# Designing a nanobody against a putative DNA-binding protein

The target is a putative DNA-binding protein, or possibly one domain of it: MIKLTTELQPGKIFYHVCGVNRTETKAGEITRYIVASGTHDVELGMLGVYSRKSPFFNVICEYENYHGEIDSYSSERSAHDMGVFKPGEKRSVHNLNRGFWTREEAEQFIKELQENKFSDPDDQAFADGLTPAEDFRRQQEFMDSYLDSCDYDYYDFDDGEK

The starting nanobody, numbered sequentially along its chain, is: QVQLVETGGGLVQAGGSLRLSCATSGFTMSNRFMGWYRQAPGKERELVASIYNEDLINYADSVKGRFTISRDNAKNTISLEMNSLKPDDTAVYYCNIFIIFSGDEKNWGQGTQVTVSS

Predicted starting complex, target first:
């Protein structure tokens, strides 16, 4: 199972799995994206205060509009929020979000989430460190990122507030 | 049904220029990620340039600075301006769209041959 890294190829389709609520029904949804760019650094922080650079990249999201036609929009995503790290970089992640180049790998990861048993020891270590309360809190803390990255489909993007 | 027709290829001397055009039909172009590909004999097809809009354009390293992709939604066309052509640019050039929604098989046209002589 080969997880996405920041070695991104524009035009490639990837399959993204949001790992929040891994023991509930929302775990296991696969979202398809088109890679629309390589990474670029975004400075995060306040002007005149501490700042850091974080990698971001662009995706194309397809959806069916109300006329039944296929339409799309571009979206800029935090690589780290999507679980996308540099090759060989240790994943100090606060989530179990993962991207894959094949649907079969994404489906395998869904099974790992549902069973709470991971073939990658780093994924297992992160999962073992999460309590149900921490998992729920992390979902709420990443509301915008969750709605962009982990939604059932593109319709929830407009209806993501609860 | 998606249809793609490539034109503008030909024989050109190294250092010369060509402009390829791709006429499209069977989809709404204005919100589509599209690209130009090329395939040299005995090699796999490779992405050369891609465009979603003016702010979201990518080029392969081998053509960056020499090729320019553009689109004209009113004419349902995308174009590839190729300058400073090299013999290594010799290939059949194809255009296509990136689709992931149901029925997302790529439909390749015949392509247009570009031959760069030294």

All structures and binding effects described here are computed, not measured in a laboratory.

1. What does F33→W do in the binder's CDR1? It is computed to be strongly unfavorable, so the starting design remains the incumbent, the best so far. F33 rests against target G11, I34, A36 and I60, whereas the variant cannot be placed reliably on the target. This nonpolar patch may accommodate a phenyl ring but lack room for the larger indole.

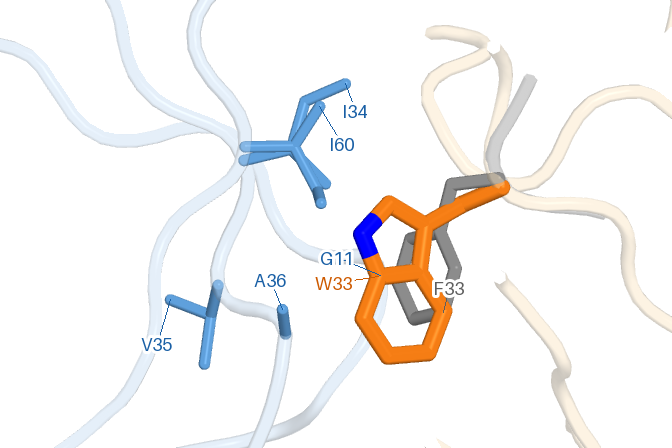
F33→W overlaid on the earlier pose near target G11, I34, A36 and I60, with the old side chain gray, the new one orange and the target's residues blue. In every panel, a dashed line is a polar contact in that particular model; the description keeps to bonds found in a majority of the models.

2. How does Y52→V + N58→L fare in CDR2? The calculation heavily disfavors it. Binder Y52 lies against target I60 and S74 and hydrogen-bonds to S72, while binder N58 touches target P10 and hydrogen-bonds to the backbone of A36. Neither new side chain can form hydrogen bonds, which may explain why no dependable binding mode emerges, although their separate effects are unknown.

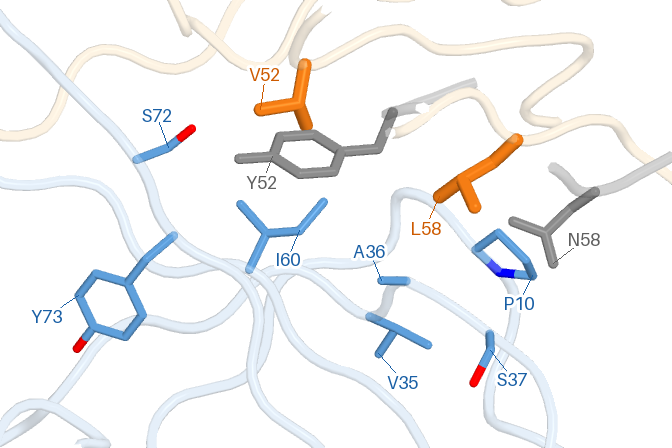
Y52→V + N58→L with target P10, A36, I60 and S72.

3. What follows from S50→N + D104→P, in CDR2 and CDR3? The pair is predicted to be very harmful, leaving the binder's placement uncertain. Binder S50 only grazes target P10, as binder D104 does target I13, so lost contacts explain little. Asparagine might crowd its neighbors, or proline might distort the loop.

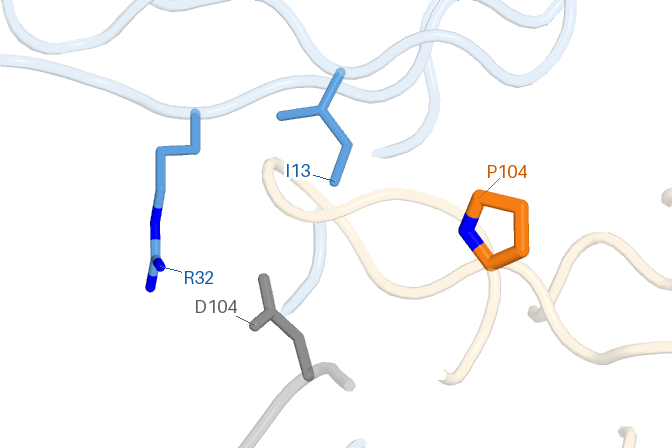
D104→P overlaid on the earlier pose near target I13 and R32.

4. What is the effect of L56→W + I99→Y, in CDR2 and CDR3? It is predicted to be severely deleterious. Binder L56 sits against target A36 and N58, and binder I99 brushes target I13 and E62. With bulky aromatics at both positions the model finds no convincing complex, perhaps because one or both are too large.

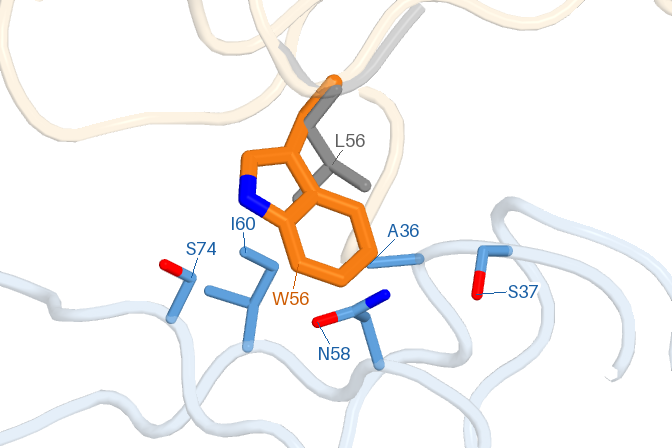
L56→W overlaid on the earlier pose near target A36, N58 and I60.

5. How does L56→R fare in CDR2? This variant is computed to be highly unfavorable. The leucine's fit against target A36 and N58 gives way to an unresolved interface. Arginine is long, charged and costly to strip of water, so the site probably prefers a compact nonpolar group.

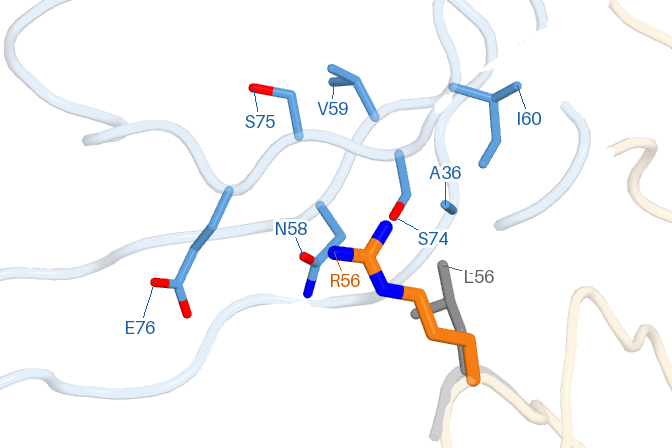
L56→R overlaid on the earlier pose near target A36, N58 and S74.

6. What does N58→Y do in CDR2? The calculation disfavors it, though less than the preceding variants. Tyrosine still meets target P10, but the hydrogen bond to the backbone of target A36 disappears. The small amide seems to supply a polar link that ring packing cannot replace.

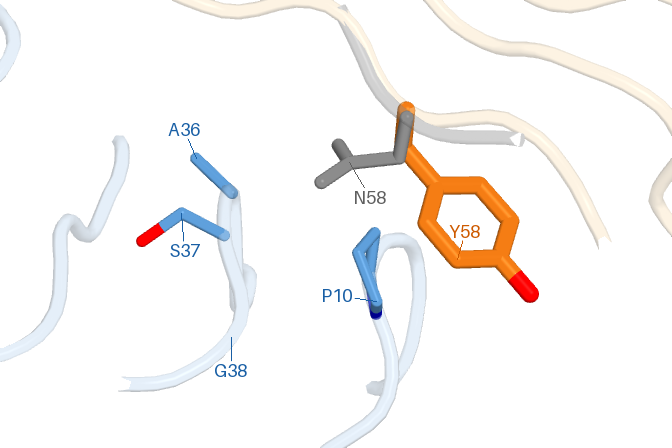
N58→Y beside target P10, A36, S37 and G38.

7. What comes of R32→Y + F98→L, in CDR1 and CDR3? The combination is predicted to be very harmful. Binder R32 lies along target I70 and hydrogen-bonds to its backbone, and binder F98 covers target G11 and I34. The variant has no trustworthy pose. Losing arginine's charge and reach is a plausible cause, but the leucine could also contribute.

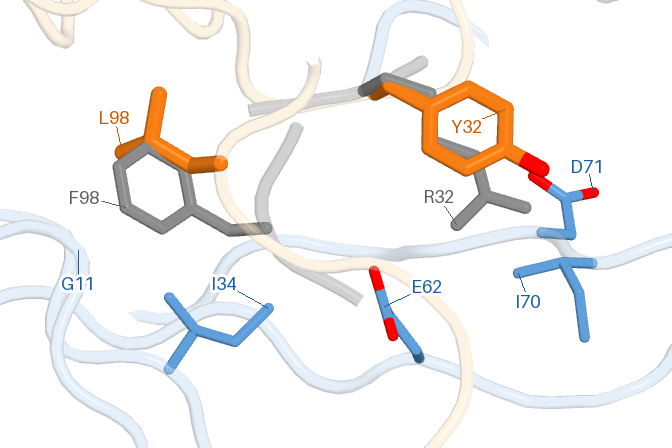
R32→Y + F98→L with target G11, I34, E62 and I70.

8. How does F98→I fare in CDR3? It is predicted to be beneficial, and the variant becomes the incumbent. Isoleucine meets the same target residues as phenylalanine, G11 and I34, so new contacts do not explain the gain. The patch apparently needs no aromatic ring here, and a smaller, β-branched side chain may fit more comfortably.

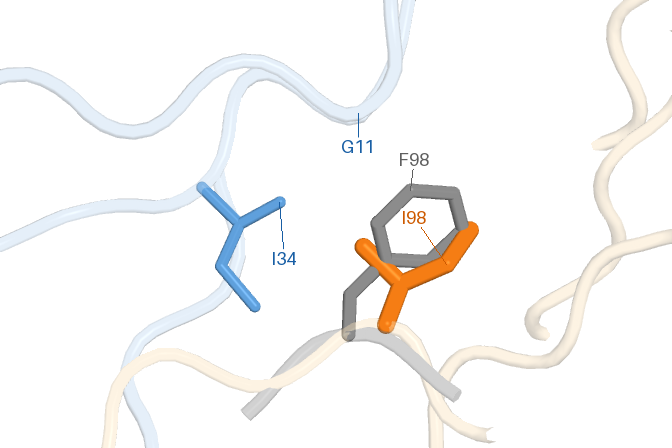
F98→I beside target G11 and I34.

9. What happens with R32→K + L56→W, in CDR1 and CDR2? The calculation strongly disfavors the pair and yields no reliable complex. In the incumbent, binder R32 forms a salt bridge with target E62 and leans on I70, while binder L56 contacts target A36 and N58. Lysine keeps the charge but lacks arginine's broad hydrogen-bonding group. Tryptophan is also suspect after variant 4, though neither substitution is tested alone.

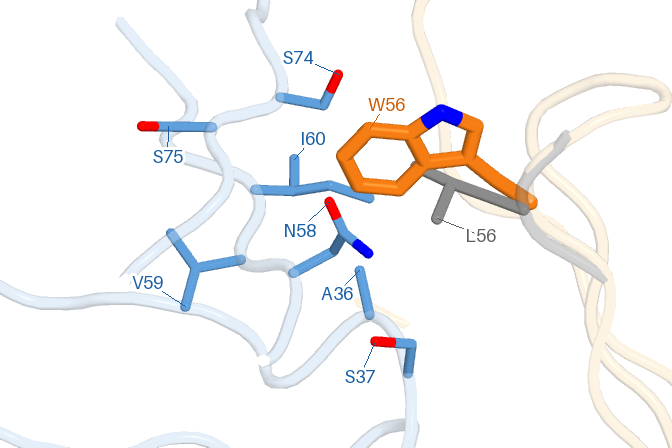
L56→W overlaid on the earlier pose near target A36, N58, I60 and S74.

10. What does Y52→H do in CDR2? It is computed to be markedly unfavorable. Binder Y52 packs against target I60 and S74 and hydrogen-bonds to S72, but with histidine the docking becomes uncertain. Although aromatic and able to form hydrogen bonds, histidine may be too short and polar to do both jobs.

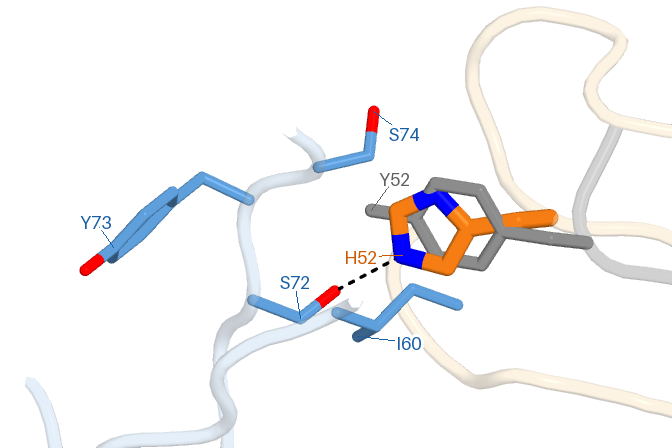
Y52→H with target I60, S72, Y73 and S74.

11. What is the result of N31→Y in CDR1? It is predicted to be harmful. The backbone hydrogen bond to target S72 survives, but the hydrogen bond to target D71 becomes simple packing. CDR3 contacts shift too: binder I99 settles against target I13 and I34, while binder I100 loses target I13 and R32, including its backbone bond to the latter. Asparagine probably suits the acidic D71 better and may help keep the binder aligned.

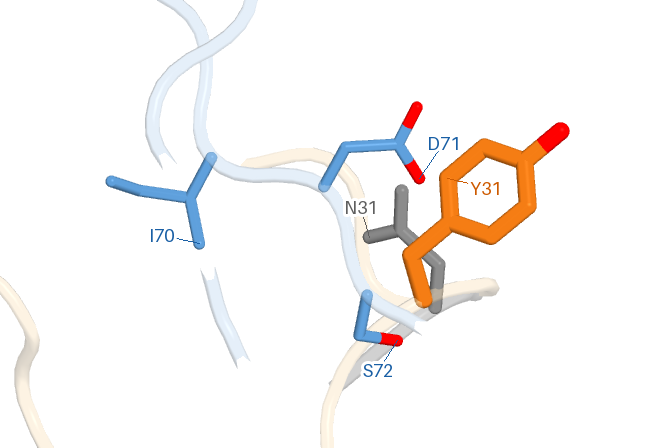
N31→Y beside target I70, D71 and S72.

12. How does Y52→N fare in CDR2? The prediction is that it is severely deleterious, with no well-defined binding mode. Asparagine can form hydrogen bonds, but it probably cannot reach target S72 while covering I60 and S74 as tyrosine does.

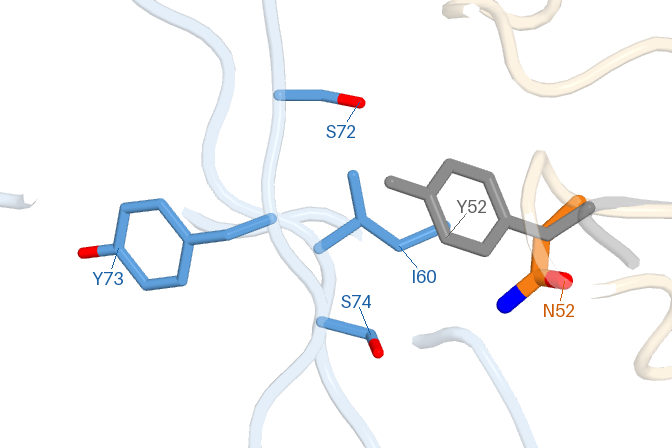
Y52→N overlaid on the earlier pose near target I60, S72 and S74.

13. What follows from Y52→N + I98→Y, in CDR2 and CDR3? The calculation heavily disfavors this variant, and its placement is unresolved. Besides removing binder Y52, it puts a large polar aromatic where binder I98 meets target G11 and I34. Because Y52→N is so damaging alone, the result shows only that Y98 does not rescue it.

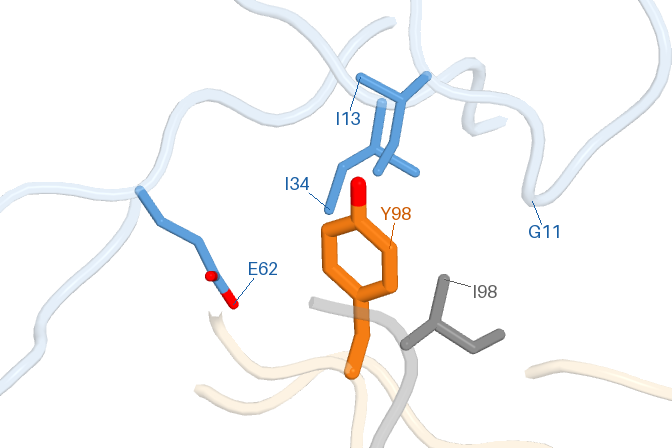
I98→Y overlaid on the earlier pose near target G11, I13 and I34.

14. What does Y52→D do in CDR2? It is predicted to be very harmful, and no credible pose forms. Aspartate removes the ring from target I60 and S74 and would bring a charge close to nonpolar I60. Taken with histidine and asparagine, this suggests that the site needs tyrosine's size as well as its capacity to hydrogen-bond to target S72.

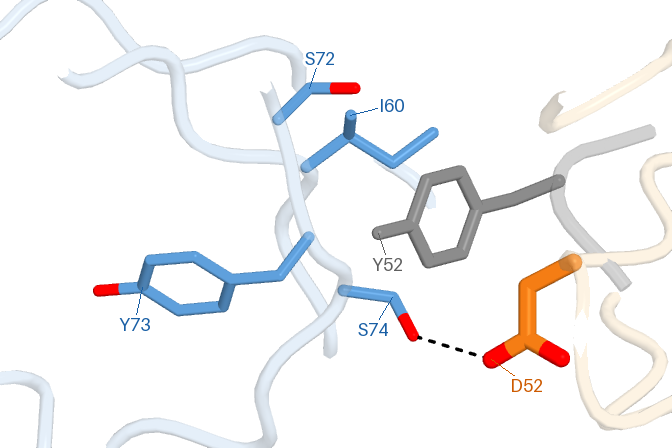
Y52→D with target I60, S72, Y73 and S74.

15. How does I99→S + F101→Y fare in CDR3? The pair is computed to be favorable and joins I98 in the new incumbent. Binder I99 only skims target I13, I34 and E62, whereas serine nestles against I34 and hydrogen-bonds to E62. Binder F101 lies against target E62, Y63, E64 and I70, but tyrosine holds no consistent contact in this model. Binder I100 also loses its packing with target Y33 and I34 and its backbone bond to E62. Pairing a small hydroxyl with the glutamate may outweigh these losses, but neither substitution can be credited alone.

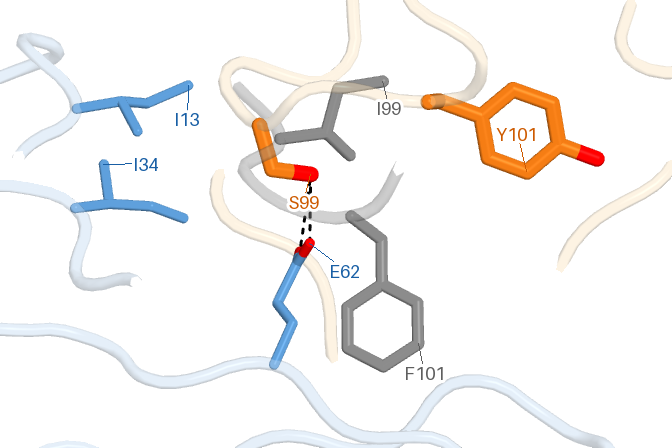
I99→S + F101→Y near target I13, I34 and E62, with the old binder overlaid on the new pose.

16. What does G103→N do in CDR3? It is predicted to be helpful and is carried forward. Neither glycine nor asparagine keeps a lasting contact with the target. However, binder I100 regains its packing with target I34 and its backbone bond to E62, while binder N31 gives up a bond to the backbone of target I70. The benefit is probably indirect, since replacing a flexible glycine could steady the loop.

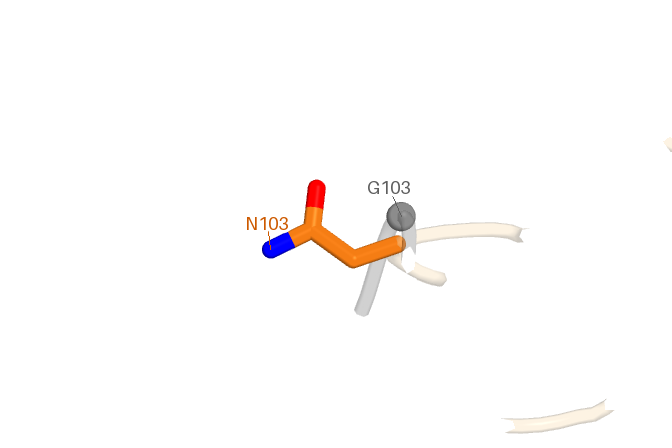
G103→N, with no target residue near enough to be drawn.

The best design overall is variant 16, carrying F98→I + I99→S + F101→Y + G103→N. It is computed to be far more favorable than the start and has a confidently modelled interface, in which binder Y101 does rest against target E62, Y63 and I70.

Its sequence is: QVQLVETGGGLVQAGGSLRLSCATSGFTMSNRFMGWYRQAPGKERELVASIYNEDLINYADSVKGRFTISRDNAKNTISLEMNSLKPDDTAVYYCNIISIYSNDEKNWGQGTQVTVSS

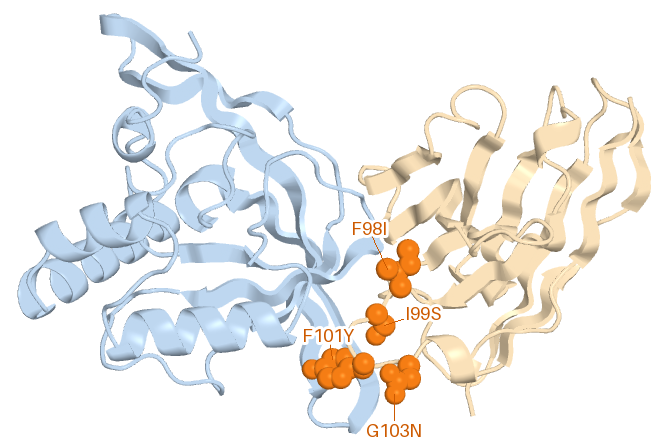
The final complex, with the target pale blue, the binder pale orange and the side chains that differ from the start as orange spheres.

For this target, the predictions favor moderately sized nonpolar side chains over the strand surface around G11, I13, I34 and I60 and the adjoining A36. The binder supplies these through F33, I98 and I100, whose backbone also hydrogen-bonds to target R32 and E62. Binder L56 adds compact packing against target N58, and binder Y52 provides both a ring for target I60 and S74 and hydrogen bonding to S72.

Around that core, the predictions favor well-matched polar groups: binder N31 for target D71, binder N58 for the backbone of target A36, and binder R32 and S99 for target E62. The preference for R32, S99 and Y101 is less certain, because those positions change only in pairs. Asparagine is favored over glycine at binder position 103, possibly for the loop's shape.

The calculations argue against tryptophan at binder position 33, arginine and possibly tryptophan at 56, smaller side chains at 52, and tyrosine in place of the hydrogen-bonding asparagines at 31 and 58.